Side-chain replacements in a nanobody against a RelE/ParE family toxin

The target was a type II toxin-antitoxin system RelE/ParE family toxin from Pseudomonadota: MPHQVKFTPRAERHLRDLQHYIAAEAGPQTAGRYIERVIDYCLRLETFPLRGTQRDDLRAGLRVLGFERRVAIAFSVEDAVVVVHGIFYGGQDFERLWRDKS

The starting binder was a nanobody of 124 residues: QVQLQESGGGLVQPGGSLRLSCAASGRTYANDVLGWFRQAPGKGREFVASIFVLLNKTDYTDSVKGRFTISRDNAKNTMYLQMNNLKPEDTATYYCARGQYRSSRRSPENYDHWGQGTQVTVSS

In silico complex, binder last:
Amino acid sequence: MPHQVKFTPRAERHLRDLQHYIAAEAGPQTAGRYIERVIDYCLRLETFPLRGTQRDDLRAGLRVLGFERRVAIAFSVEDAVVVVHGIFYGGQDFERLWRDKS
Amino acid sequence: QVQLQESGGGLVQPGGSLRLSCAASGRTYANDVLGWFRQAPGKGREFVASIFVLLNKTDYTDSVKGRFTISRDNAKNTMYLQMNNLKPEDTATYYCARGQYRSSRRSPENYDHWGQGTQVTVSS
Repeated sequence: MPHQVKFTPRAERHLRDLQHYIAAEAGPQTAGRYIERVIDYCLRLETFPLRGTQRDDLRAGLRVLGFERRVAIAFSVEDAVVVVHGIFYGGQDFERLWRDKS
Repeated sequence: QVQLQESGGGLVQPGGSLRLSCAASGRTYANDVLGWFRQAPGKGREFVASIFVLLNKTDYTDSVKGRFTISRDNAKNTMYLQMNNLKPEDTATYYCARGQYRSSRRSPENYDHWGQGTQVTVSS
């Protein structure tokens, strides 16, 4: 049975912030398509949940998966649910952004 | 789990309007798609409208475009279907539904929670 993918309130806020940022830069249609691609990529975890790099140093059970070298997806696998804890855009300072609670 | 309850159906004359409500008893997530389907006697459930929660992106079957409007009130955890210029062919039991985002949002198979239905009858 595949896992369900769920987004925490923080991850939901991150997706909305990313949508707004891209919409300001490239218009609402481009933003919508990009966010759909990010979500589709997260949904691959329904079938293959044990992807990414383990980061138990940041949170017990945490895994981090990259998307197009621009997005870091932080998630954990909790029984039959994949919980996406954050979506971090802007490349390489994931650890600072994770700890910032925003 | 999520429980869904429709309300607002009734009998209305052609050209009239109704507003359906769908109250949810659980949290709505950003990757949810909320939908309205309808079923006339002896037929399968037909897609009417949907809204992808994260993007507020709506979709409508062609026969209702320009007449029906789907919307949500996040604070009340309630979805609405405003139905204007109703026609006899809109007569059906209307169901609200919830599922996770999928590339195919019009198929009933992609929705995992359903309301009990509310009757809409458009007749002279």

The site combined a target strand, V5 to F7, with helical residues between E12 and E46. It offered hydrophobic side chains (F7, L15, I35, I39, L43) alongside acidic ones (E12, E36, D40, E46). In the starting model, the nanobody's CDR1 loop lay against target F7, P9 and E12, CDR2 covered the helices, and CDR3 reached target V5, E36 and E46.

Numbering ran sequentially along each chain and followed no antibody scheme. All structures and binding effects were predicted by computation, and none was measured. Each variant was made from, and compared with, the best design up to that point, called the working design.

The first variant combined L55→R in CDR2 with Y101→H in CDR3. L55 had rested against target Q19, G32, I35 and E36, and Y101 against target E36. The variant was predicted to bind worse and was dropped. It could not be placed reliably on the target, so its contacts were unknown, and neither replacement could be blamed alone.

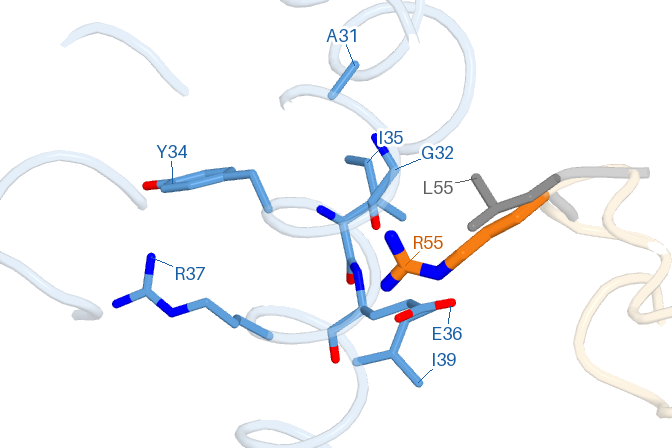
L55→R, laid onto the earlier pose near target G32, I35 and E36, with the old side chain gray, the new one orange and target residues blue. Here and below, any dashes link polar atoms that lie close in one sampled model; only those that persist from model to model count as bonds in the text.

Y29→K replaced a CDR1 tyrosine that only grazed target F7 and E12. The modelled interface improved, and K29 entered the working design. The lysine merely brushed target E12, so direct contacts did not explain the gain, although a positive charge near that acid may have helped.

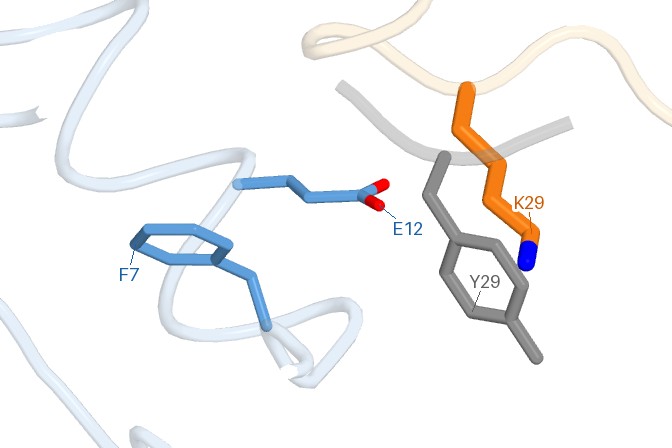
Y29→K beside target F7 and E12.

In CDR2, L54→E changed a leucine that lay against target R16. This variant underperformed badly in silico, and L54 stayed. No dependable pose emerged. Glutamate can pair with arginine, but the leucine had probably used the arginine's hydrocarbon stem, where a carboxylate would be costly to shield from water.

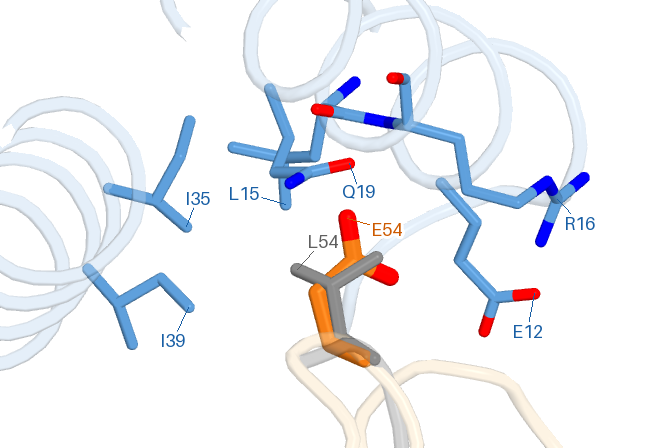
L54→E, laid onto the earlier pose near target E12, L15, R16 and I35.

Q100→M altered a CDR3 glutamine that, in the working design, lightly touched target Q4 and V5. Predicted binding was worse, so Q100 was retained. Methionine nestled against target V5, F7 and L43, yet the added packing did not pay. Perhaps the position favored an amide able to hydrogen-bond to the strand's backbone, as glutamine had done in the starting model.

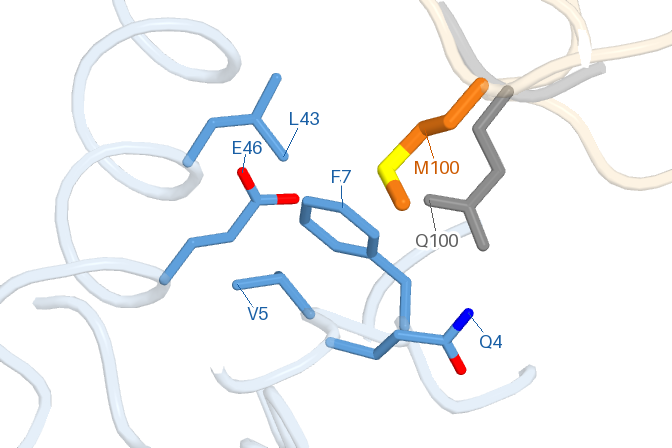
Q100→M among target V5, F7 and L43.

Y101→H and R105→K came together in CDR3. Y101 had leaned on target E36 and I39, while R105 had scarcely reached target E36. The modelled interface deteriorated sharply, and neither was kept. H101 preserved the tyrosine's contacts and hydrogen-bonded to target D40, and K105 formed a salt bridge with target E36. Elsewhere, however, binder R27 lost its salt bridge to target E12, and binder L55 its packing on target E36. Those losses may have outweighed the local gains.

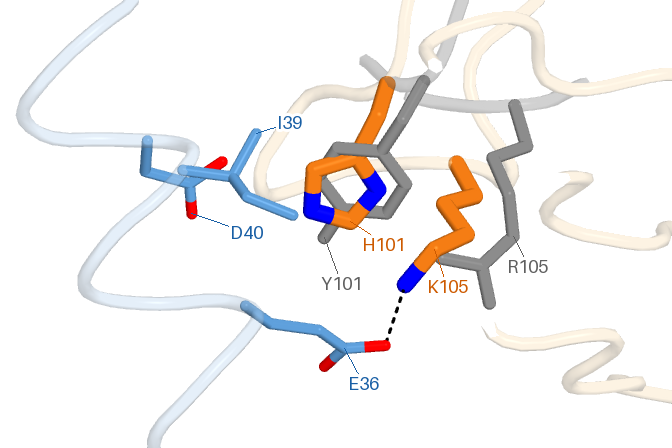
Y101→H and R105→K with target E36, I39 and D40.

A30→R replaced a CDR1 alanine that sat against target E12. The variant was predicted to bind far worse and was set aside. Its placement was too uncertain to show contacts. The charge looked complementary, but arginine may have been too long for a position so close to the target surface.

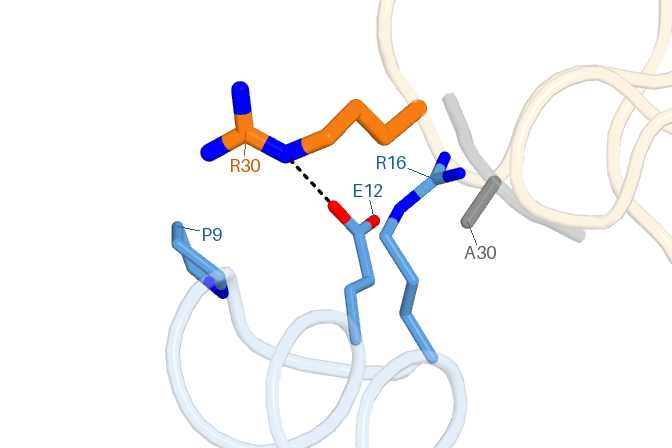
A30→R near target P9, E12 and R16.

R102→F exchanged a CDR3 arginine that touched target L43 and formed a salt bridge with target E46. In silico it underperformed by a wide margin, leaving R102 in place. There was no trustworthy pose, but phenylalanine cannot form a salt bridge, which was a likely cause.

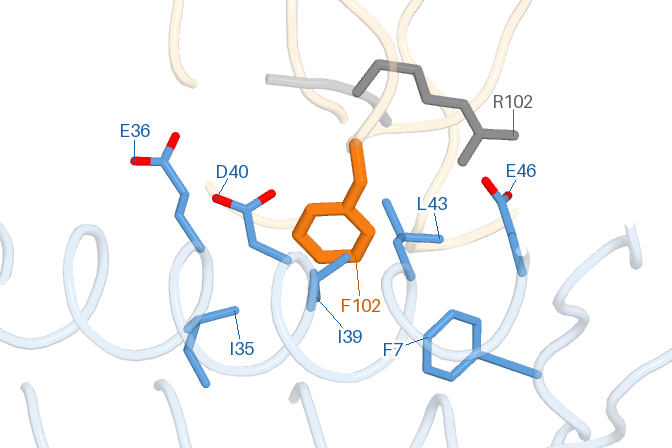
R102→F, laid onto the earlier pose near target L43 and E46.

In CDR1, N31→L changed an asparagine lying against target F7. The modelled interface improved greatly, and L31 joined K29 in the working design. Leucine contacted target F7, E12, L15 and I39. This largely hydrophobic patch probably suited a nonpolar side chain better than an amide, which needs hydrogen-bond partners when buried.

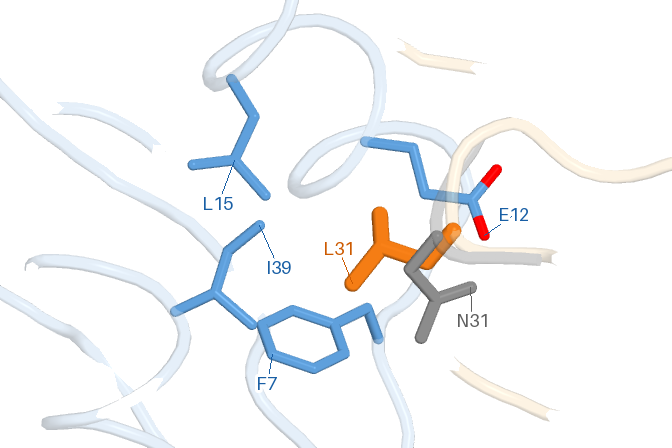
N31→L with target F7, E12, L15 and I39.

T28→I involved a CDR1 threonine with no persistent target contact. Predicted binding was essentially unchanged, and the replacement was not adopted. Isoleucine also stayed clear of the target, which presumably explained the indifference.

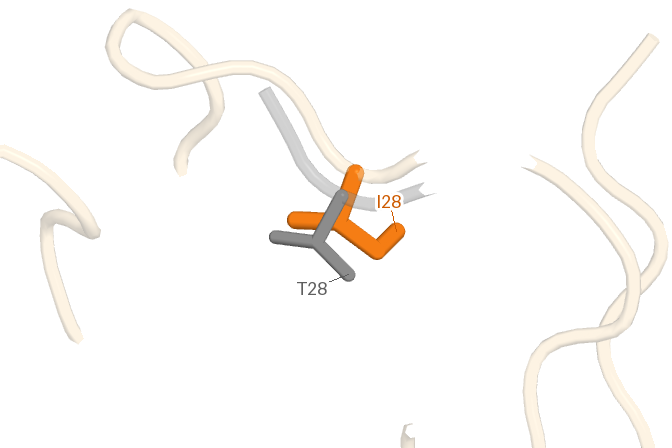
T28→I, with no target residue close enough to draw.

Another variant paired L54→D in CDR2 with Q100→I in CDR3. L54 had packed against target R16, and Q100 had hydrogen-bonded to the backbone of target V5. The pair was predicted to bind much worse and was discarded. No reliable arrangement of the complex was found. The result echoed the earlier acid at binder position 54 and nonpolar residue at 100, but their shares could not be separated.

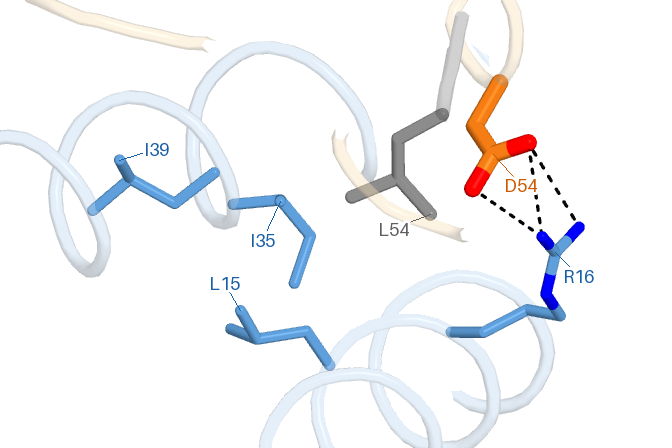
L54→D near target L15, R16, I35 and I39.

N110→T changed a CDR3 asparagine that made no lasting contact with the target. The variant performed about equally in silico, and N110 remained. Threonine found no partner either. Binder R105 gained a salt bridge to target E36, without evident benefit.

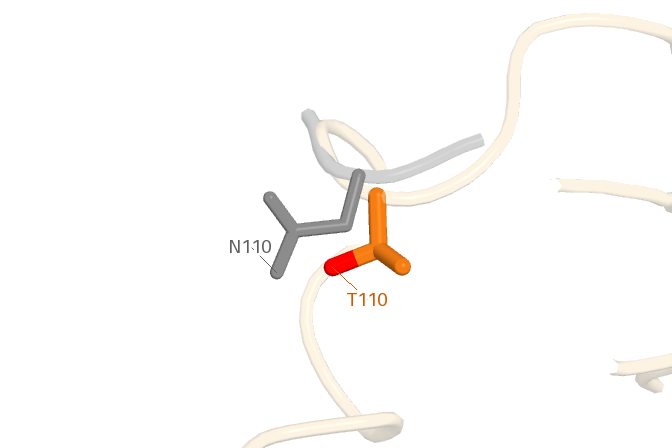
N110→T, with no target residue within drawing range.

F52→L replaced the CDR2 phenylalanine resting on target I39. The modelled interface deteriorated markedly, so F52 was kept. Leucine held no steady contact, and binder Q100 lost its hydrogen bond to target V5. New contacts from binder L54, K57 and Y101 to target L15, E36 and D40, respectively, did not compensate. The ring's reach and shape seemed to matter beyond hydrophobicity alone.

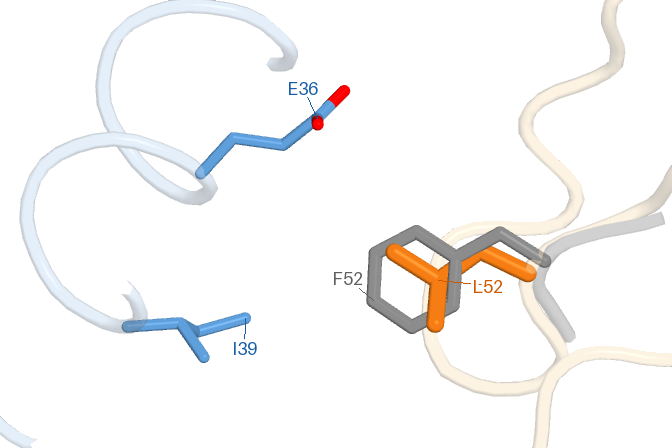
F52→L beside target E36 and I39.

L55→K altered the CDR2 leucine seated among target Q19, G32, I35 and E36. Binding was predicted to be far worse, and the working design stood. Lysine touched target G32 and formed a salt bridge with target E36, while the backbone of binder A30 gained a hydrogen bond to target E12. Packing against target Q19 and I35 was gone, however, suggesting that leucine's nonpolar fit was worth more than a charge pair. The earlier variant containing L55→R was consistent with this.

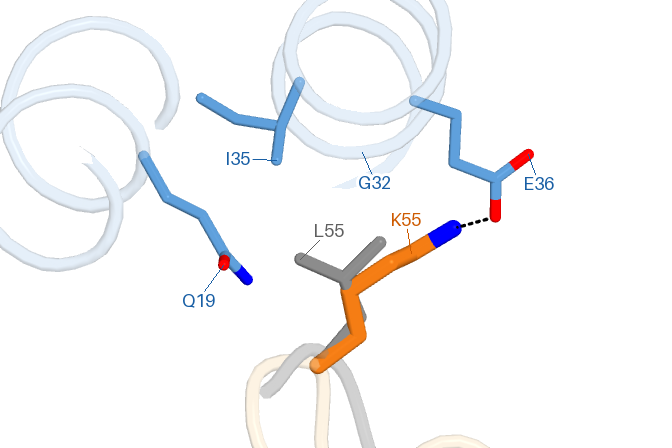
L55→K among target Q19, G32, I35 and E36.

F52→S put a small polar residue in place of the CDR2 ring that met target I39. It heavily underperformed in silico and was rejected. Serine did not engage the target, and binder L55 came away from target G32, although binder K57 gained packing against target E36. As with leucine here, the side chain was probably too short to reach target I39.

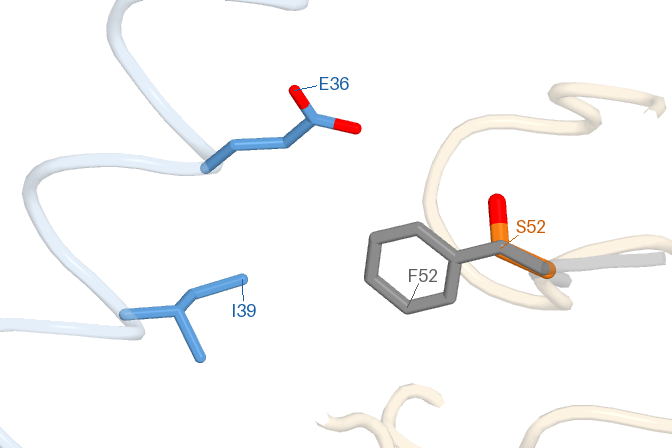
F52→S beside target E36 and I39.

L31→V in CDR1 was combined with S104→N in CDR3. L31 had contacted target F7, E12, L15 and I39, whereas S104 had no regular partner. This variant outperformed the working design in silico, and both replacements were carried forward. V31 packed only against target F7, N104 remained free, and binder K29 settled onto target E12. Neither replacement could be credited alone, and the contacts did not clearly explain the gain. Nonpolar character beside target F7 may have mattered more than leucine's longer reach.

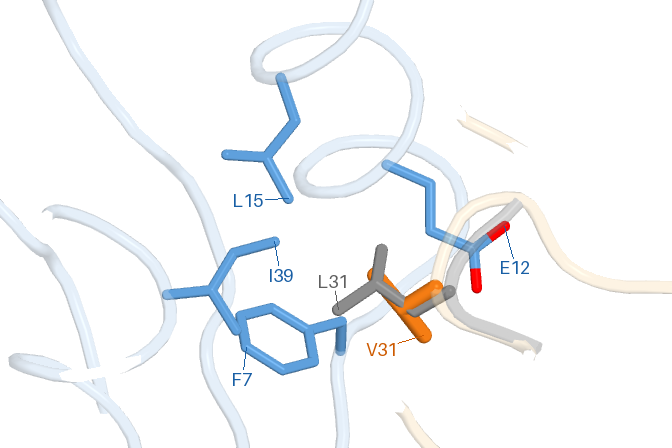
L31→V with target F7, E12, L15 and I39.

R102→I replaced the CDR3 arginine paired with target E46. The modelled interface deteriorated severely, and arginine was retained. Isoleucine only skimmed target L43. Together with the phenylalanine variant, this suggested that the position depended on its salt bridge.

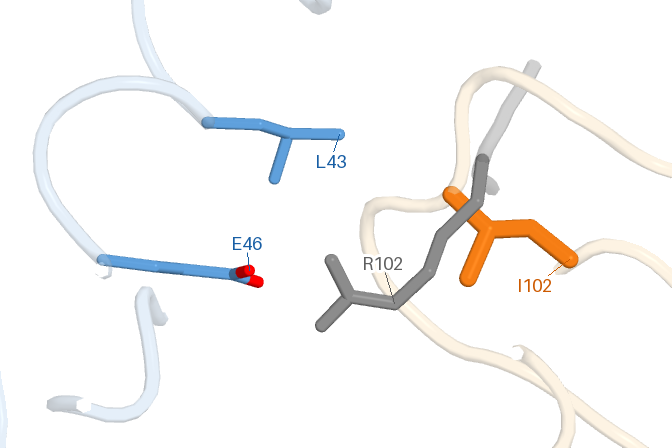
R102→I near target L43 and E46.

A30→V enlarged the CDR1 alanine lying against target E12. Predicted binding stayed about level, and A30 was kept. Valine made the same contact, so the position apparently had room for a modest increase in size, though not for arginine.

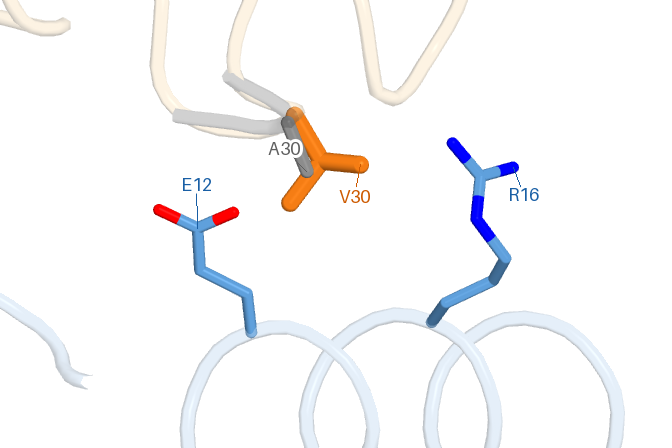
A30→V near target E12 and R16.

Y101→N exchanged the CDR3 tyrosine that covered target E36 and I39. The variant was predicted to bind much worse and was not taken up. Asparagine made only glancing contact with target E36, I39, D40 and L43, and binder L55 and Q100 lost their packing on target I35 and F7, respectively. Binder F52 and R105 gained contacts with target E36, and binder R102 with target L43, but these apparently could not replace the tyrosine's broad ring.

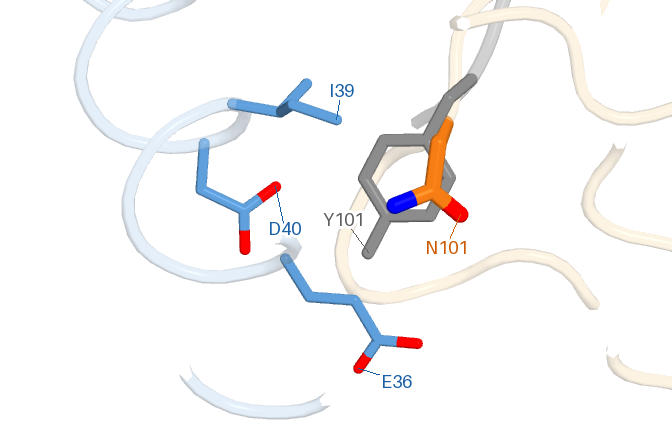
Y101→N with target E36, I39 and D40.

The best design overall carried Y29→K, N31→V (by way of leucine) and S104→N. It was predicted to bind far better than the starting nanobody, and its interface was modelled with confidence.

Its sequence was: QVQLQESGGGLVQPGGSLRLSCAASGRTKAVDVLGWFRQAPGKGREFVASIFVLLNKTDYTDSVKGRFTISRDNAKNTMYLQMNNLKPEDTATYYCARGQYRSNRRSPENYDHWGQGTQVTVSS

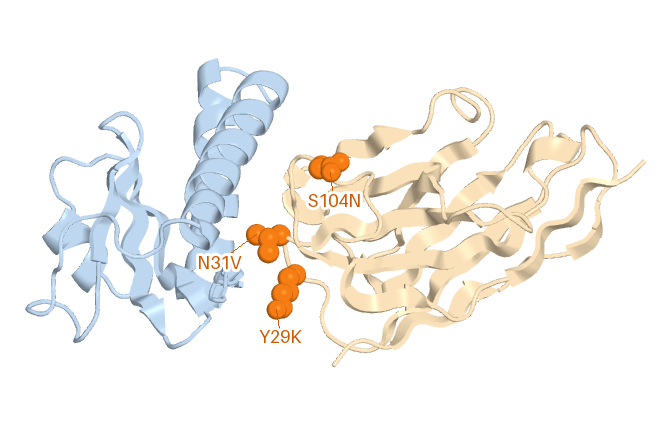
The whole final complex, with the target pale blue, the binder pale orange and the replaced side chains K29, V31 and N104 as orange spheres.

For this target, the predictions favored a binder with a hydrophobic core of contacts: valine or leucine at 31 against target F7, phenylalanine at 52 and tyrosine at 101 against target I39, and leucines at 54 and 55 on the helices around target L15, R16 and I35. Around that core, binder R27, K57 and R102 paired with target E12, E36 and E46, respectively, although only R102 was tested by replacement. The predictions also favored lysine at binder position 29, a small residue at 30, and glutamine at 100 to meet the backbone of target V5.

They argued against acids at binder position 54, bases at 55, arginine at 30, smaller side chains at 52 or 101, and nonpolar residues at 100 or 102. In these models, a new salt bridge or hydrogen bond did not make up for the loss of well-fitted packing.